Mutations in a nanobody directed at an SsgA family regulator

The target is an SsgA family sporulation/cell division regulator from Actinomycetes: MSHEEEFGFAFEERYRPLLAVLGVRPSTCRLTLTDEVLRVRFGPWLVLSPRHNVTGAEPSGPFSPLKAIGVHVSLADGGLTFGSSTTQGVCICFRRSVSGSEPLGLLRHPALTVTVEDPARLIALLTSESRPACP

The starting nanobody, numbered sequentially along its chain like the target, is: QVQLVESGGGLVQAGDSLRLSCAASGRTSDLIAMGWFRQAPGKERERVASIVVESGITDYADSVKGRFTISRDNAKRTLYLQMNTLKPEDTAVYYCAALDRYFRNYWGQGTQVTVSS

In silico complex, binder last:
């Protein structure tokens, strides 16, 4: 088996029914990190990036539910959020912006915030003293 | 609804430049992003360049970066693609595409670009 790390998403119970309507459930959400690839599945949404495209990661949150629960795009800076809870997340920054918020890929995102379980472990795996420019 | 009409395609030689235009009409105030796609025979359609309407932030496919420039004229509601240093590999039908704030997709009819050696 190749060396890979997997992260589930942390779900606040009160938002599960709303997220389930979007197809977002614990069983449909996973972040996978290998030596080569970062893959983030959030229900029907998918972000793929080469691992070397990640420039940094830092803790993020807490969040307002209106800005975090579900899929949110900042049109001002392009930030994308995959949110299943409001308490904490990880802002992952990219050298080359990624797609995944819509099928065309016209919206490009220089950063992705994810409300994964064990955010400290994810940050440790993604950084080697880099300083991300997450918004 | 939004309607997109491309123009400016044609037959050129390698090394030449060409400028594509895409005129947008209808409810263009709802558009949040626009871009150019291309499809060569036997290949999947691919994104060439994109621009976010409000911020002007652009992005390019690696194969065209440094050679192609996307821009938009707000007054005329026209999207442009300036294609410099054209290569035979750039031969494709080029499509204008747009995304509105309700995440609905709009496509133009396409314009053929053929680059001969």

All structures and outcomes here are computed, not measured, with each effect judged by comparing predicted interfaces.

1. The first mutant changes the nanobody's Asn105 to Asp in CDR3, where the amide side chain rests against target Leu104. The mutation is predicted to stabilize the complex, and this mutant becomes the incumbent, the best design so far. Asp, similar in size, keeps the Leu104 contact. Elsewhere, nanobody Val52 reaches target Leu107 and Glu54 meets target Leu75 and Ala76, while nanobody Arg47 no longer lies against target Arg108. The new charge has no evident partner, so the benefit may come from a resettling of CDR2.

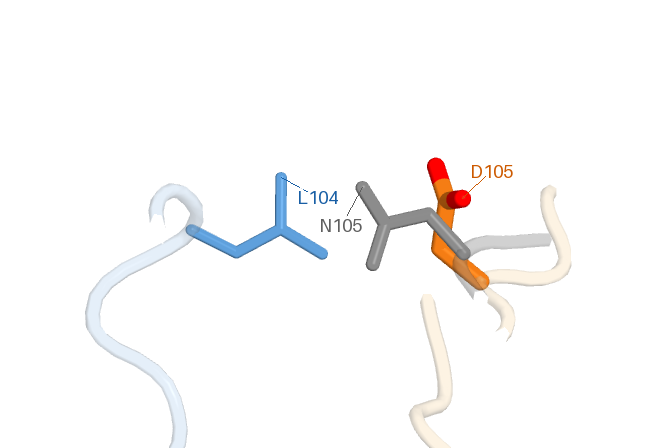
Asn105 to Asp beside target Leu104, with the old side chain in gray, the new one in orange and target residues in blue. Throughout, dashed lines are the polar contacts of just the one model drawn; some don't hold up in repeat predictions, and the text doesn't count them.

2. Arg101 to Ile replaces a charged CDR3 residue that has no lasting contact with the target. The mutant ranks lower and is set aside. Ile makes no steady contact either, so the contacts do not explain the loss. A side chain that branches next to the backbone may suit this loop poorly.

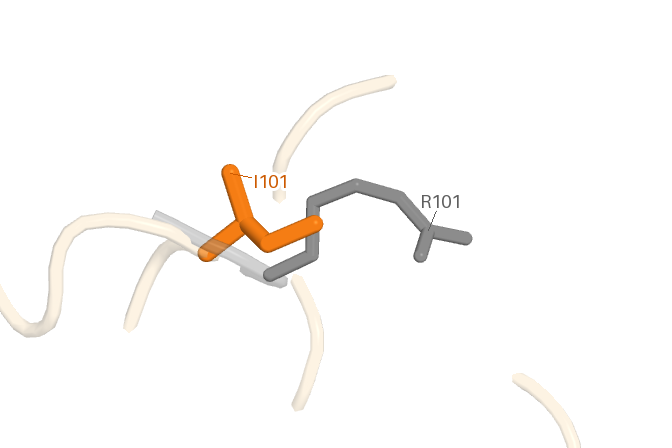
Arg101 to Ile, with no target residue near enough to be drawn.

3. Three mutations come together: Ala33 to Gln in CDR1, Ile57 to Leu in CDR2 and Leu99 to Phe in CDR3. On the target, Ala33 touches Leu106, Ile57 touches Pro110, and Leu99 lies against Glu102 and Leu107. The combination is predicted to be very harmful, and the incumbent stays. The model finds no reliable placement for the mutant. Gln and Phe could crowd the target's leucines, but the three effects cannot be separated.

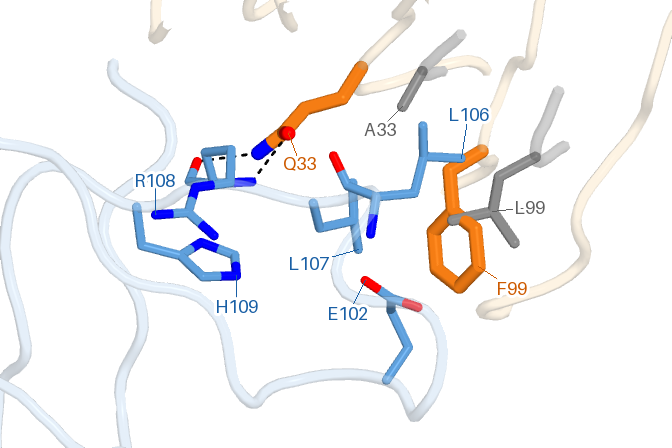
Ala33 to Gln and Leu99 to Phe near target Glu102, Leu106 and Leu107.

4. Gly35 to Asn adds a polar side chain at the end of CDR1, where glycine just grazes target Leu106. This mutant ranks far worse and is dropped. The nanobody docks differently, with Asn35 only brushing target Arg14 and Pro17. Glycine probably leaves room that Leu106 needs in the original arrangement.

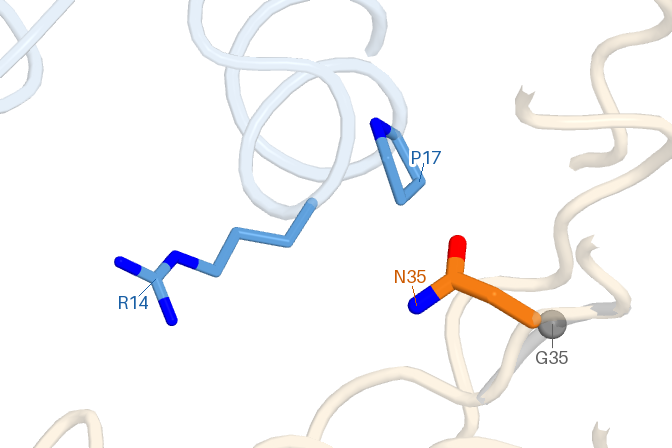
Gly35 to Asn near target Arg14 and Pro17, with the earlier nanobody overlaid on the mutant's pose.

5. The next mutant combines Leu31 to Ile in CDR1, Glu54 to Met in CDR2 and Arg101 to Gly in CDR3. Of the old residues, only Glu54 has steady target contacts, with Leu75 and Ala76. The set is predicted to be helpful, and all three mutations enter the incumbent. Met54 touches Leu75 but not Ala76, while Ile31 and Gly101 stay clear of the target. A nonpolar side chain plausibly suits leucine better than a carboxylate does, although the other two mutations may contribute through loop shape.

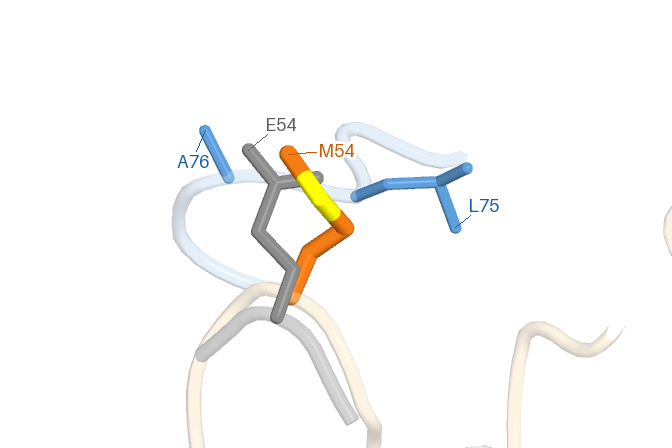
Glu54 to Met beside target Leu75 and Ala76.

6. Gly35 to Ser is joined by Ser50 to Arg in CDR2 and Phe103 to Trp in CDR3. Gly35 and Ser50 border target Leu106, and Phe103 leans on target Glu102 and Leu107. Together they are predicted to destabilize the complex severely, so none is kept. No dependable docking emerges. Each side chain grows, and a long, charged arginine seems especially ill suited to the space around Leu106.

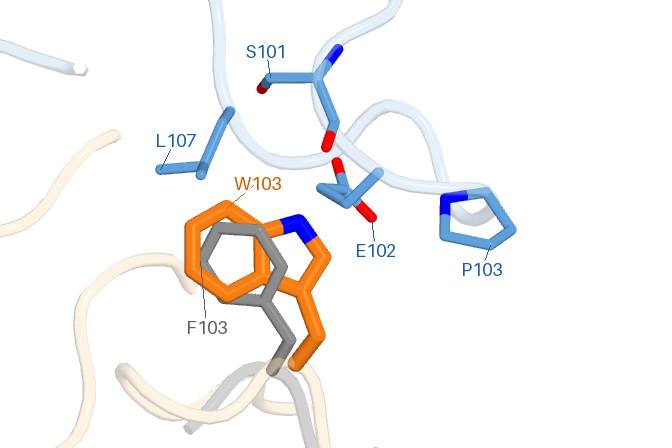
Phe103 to Trp near target Glu102 and Leu107, with the mutant overlaid on the incumbent's pose.

7. Gly35 to Phe and Ser50 to Glu alter the same neighbors of target Leu106, while Met54 to Ala shortens the residue touching target Leu75. The mutant ranks far below the incumbent and is discarded. Its position on the target is uncertain. An aromatic ring and a carboxylate may overfill the space for Leu106, and alanine offers Leu75 less surface.

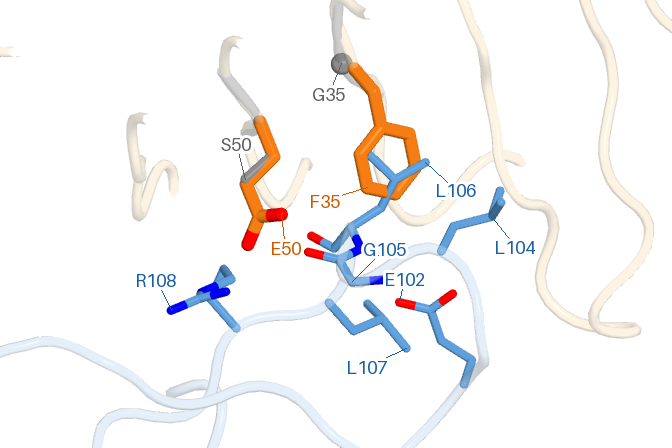
Ser50 to Glu and Gly35 to Phe near target Leu104, Leu106 and Leu107, with the mutant overlaid on the incumbent's pose.

8. Gly35 to Arg and Ser50 to Arg change the pair beside target Leu106, and Phe103 to Tyr adds a hydroxyl to the ring that meets target Glu102 and Leu107. The predicted harm is large, and the incumbent stands. Again the model cannot place the nanobody with confidence. Bulk and positive charge around a leucine are the likely trouble, so this says little about Tyr103 itself.

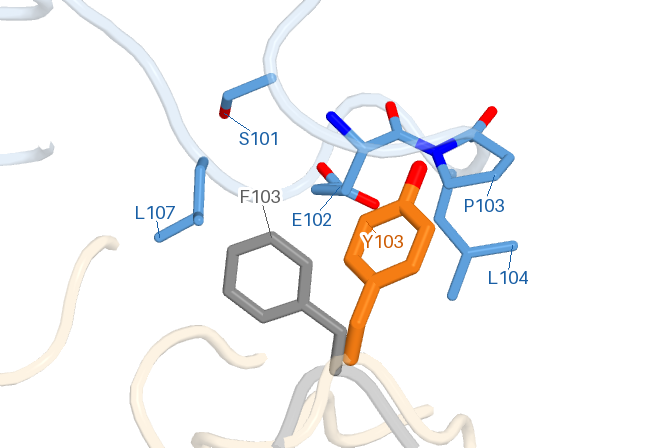
Phe103 to Tyr near target Glu102 and Leu107, with the mutant overlaid on the incumbent's pose.

9. This mutant carries Ile57 to Trp, Asp59 to Glu and Asp105 to Val. Ile57 contacts target Pro110, Asp59 in CDR2 forms salt bridges with target Arg96 and Arg108, and Asp105 touches target Leu104. It ranks much lower and is not retained. No trustworthy model of the complex results. Glu keeps the charge but carries it farther out, and Trp may be too large beside Pro110, though neither is tested alone.

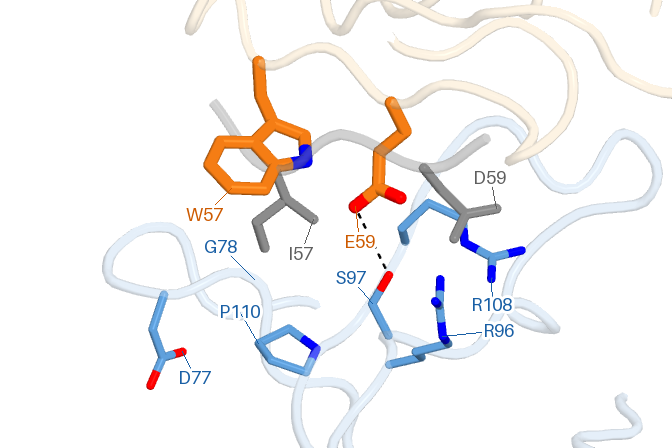
Asp59 to Glu and Ile57 to Trp near target Arg96, Arg108 and Pro110.

10. Val52 to Thr swaps a methyl group for a hydroxyl in CDR2, at a residue lying against target Leu107 and Arg108. The mutant ranks higher and takes over as the incumbent. Thr52 keeps the Leu107 contact and gives up the one with Arg108. It preserves valine's branched shape and may better suit a boundary between nonpolar and charged groups, but no new hydrogen bond to the target appears to confirm this.

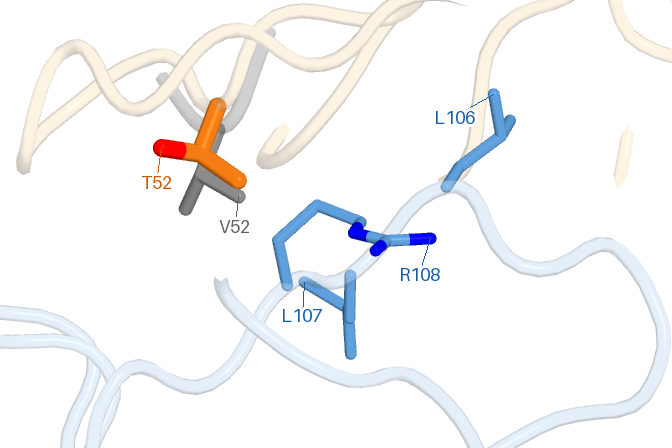
Val52 to Thr beside target Leu106, Leu107 and Arg108.

11. Ile57 to Val removes one carbon from the side chain that meets target Pro110. The mutation is predicted to be strongly destabilizing, and Ile is retained. Val57 merely skims target Ser97. Nanobody Ile32 and Met54 both lose target Leu75, and Thr52 loses target Leu107. Isoleucine's fit against the proline ring seems to hold the neighboring contacts in register.

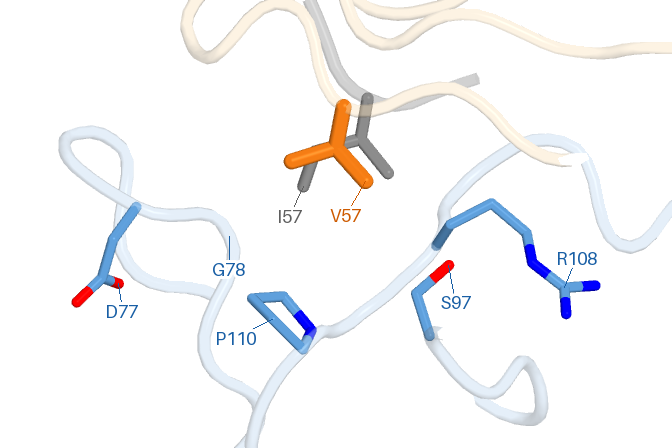
Ile57 to Val near target Ser97, Arg108 and Pro110.

12. Thr52 to Phe, Met54 to Glu and Phe103 to Val are made together. On the target, Thr52 touches Leu107, Met54 touches Leu75, and Phe103 spans Glu102 and Leu107. The mutant ranks far worse, leaving the incumbent in place. Phe52 reaches target Val73 and Gly78 as well as Leu107, but Glu54 hardly meets Leu75 and Val103 keeps only Glu102. Nanobody Ser50 and Ser55 gain hydrogen bonds to the target backbone, while Ile57 loses Pro110. The new contacts apparently cannot make up for the lost nonpolar fit.

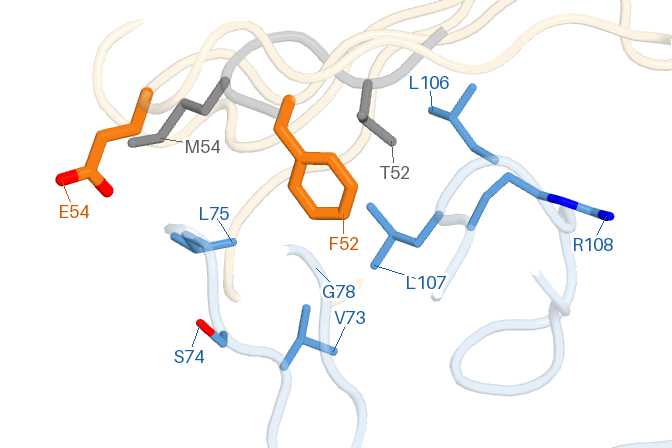
Thr52 to Phe and Met54 to Glu near target Val73, Leu75, Gly78 and Leu107.

13. Ile32 to Leu in CDR1 accompanies Ala97 to Ile and Ala98 to Tyr at the start of CDR3. Ile32 touches target Leu75 and Leu107, and both alanines lightly brush target Leu106. The combination is predicted to be harmful and is not adopted. Ile97 makes fuller contact with Leu106, but Leu32 loses Leu75 and Tyr98 finds no steady partner. Nanobody Leu99 and Trp107 also lose target Leu107 and Leu104, respectively. Extra bulk at the base of CDR3 may displace these neighbors.

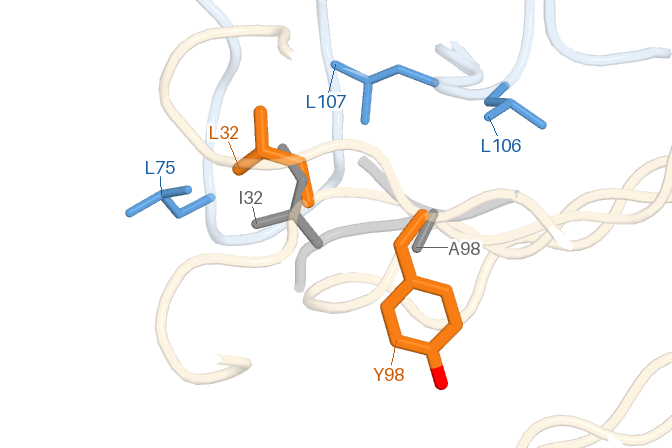
Ile32 to Leu and Ala98 to Tyr near target Leu75, Leu106 and Leu107.

14. Thr52 to Ile, Ile57 to Val and Asp105 to Val change residues that contact target Leu107, Pro110 and Leu104, respectively. The incumbent remains, as this mutant ranks much worse. Ile52 shifts to target Leu75, Val57 only grazes target Ala76, and Val105 still touches Leu104. Val57 was very harmful alone in the predictions and could account for the loss, with no sign of rescue by the other two.

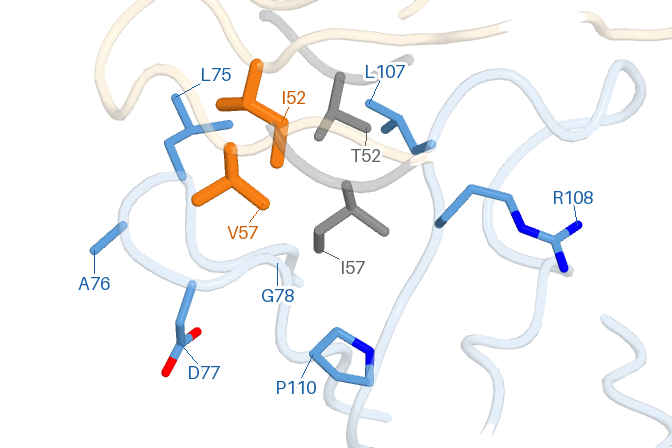
Thr52 to Ile and Ile57 to Val near target Leu75, Ala76, Leu107 and Pro110.

15. Ala33 to Ser, Met54 to Glu and Ser55 to Gly alter CDR1 and CDR2 residues that touch target Leu106, Leu75 and Asp77, respectively. The set is predicted to destabilize the complex markedly and is rejected. Ser33 adds a hydrogen bond to the backbone of Leu106, and Glu54 still touches Leu75. However, Gly55 has no steady contact, and nanobody Thr52 and Ile57 lose target Leu107 and Pro110. A looser CDR2 probably outweighs the added bond.

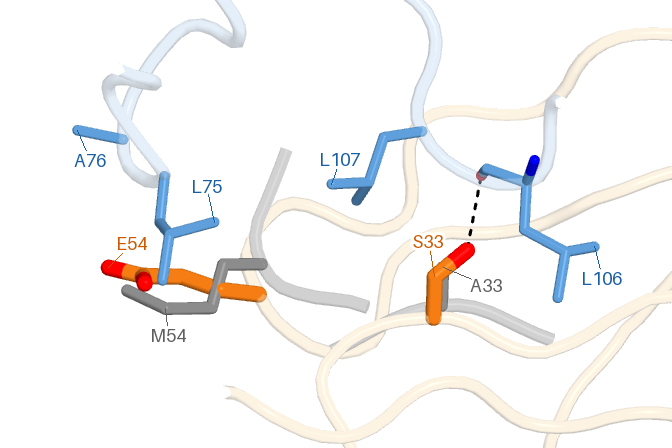
Ala33 to Ser and Met54 to Glu near target Leu75, Ala76, Leu106 and Leu107.

The best design is mutant 10, which carries Leu31 to Ile, Val52 to Thr, Glu54 to Met, Arg101 to Gly and Asn105 to Asp. It ranks far higher than the starting nanobody, and its interface is predicted with confidence.

Its sequence is: QVQLVESGGGLVQAGDSLRLSCAASGRTSDIIAMGWFRQAPGKERERVASITVMSGITDYADSVKGRFTISRDNAKRTLYLQMNTLKPEDTAVYYCAALDGYFRDYWGQGTQVTVSS

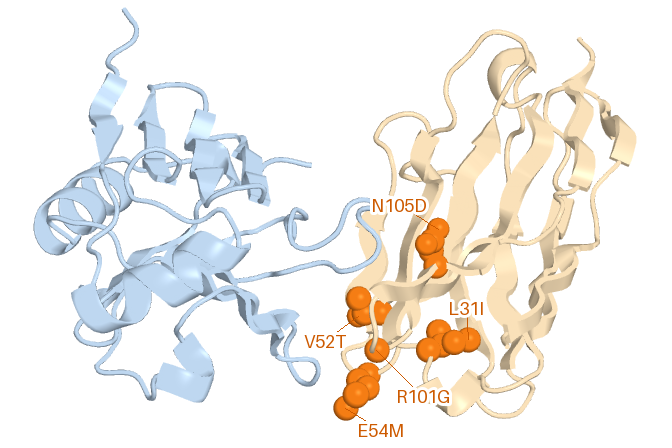
The whole final complex, with the target in pale blue, the nanobody in pale orange and side chains that differ from the start as orange spheres.

Against this target, the predictions favor a close, largely nonpolar fit around exposed loop leucines. Target Leu106 is cradled by nanobody Ala33, Gly35, Ser50 and framework Phe37, where small residues at 35 and 50 appear to leave the necessary room. Target Leu107 meets Ile32, Thr52, Leu99 and Phe103, and target Leu75 meets Ile32 and Met54. Target Leu104 lies against Asp105 and framework Trp107. Single mutations support Thr over Val at nanobody position 52, Asp over Asn at 105 and, strongly, Ile over Val at 57 beside target Pro110.

The charged edge of the site is matched by acidic nanobody residues: Asp59 pairs with target Arg96 and Arg108, and Asp62 with Arg96. The predictions argue against adding a side chain at nanobody position 35, shortening Ile57 or placing Ile at 101. Less certainly, because the mutations came in groups, they disfavor large charged residues at 50, bulk at 97 and 98, and Glu at 54. Added hydrogen bonds are not predicted to pay when the fit to the leucines and Pro110 is lost.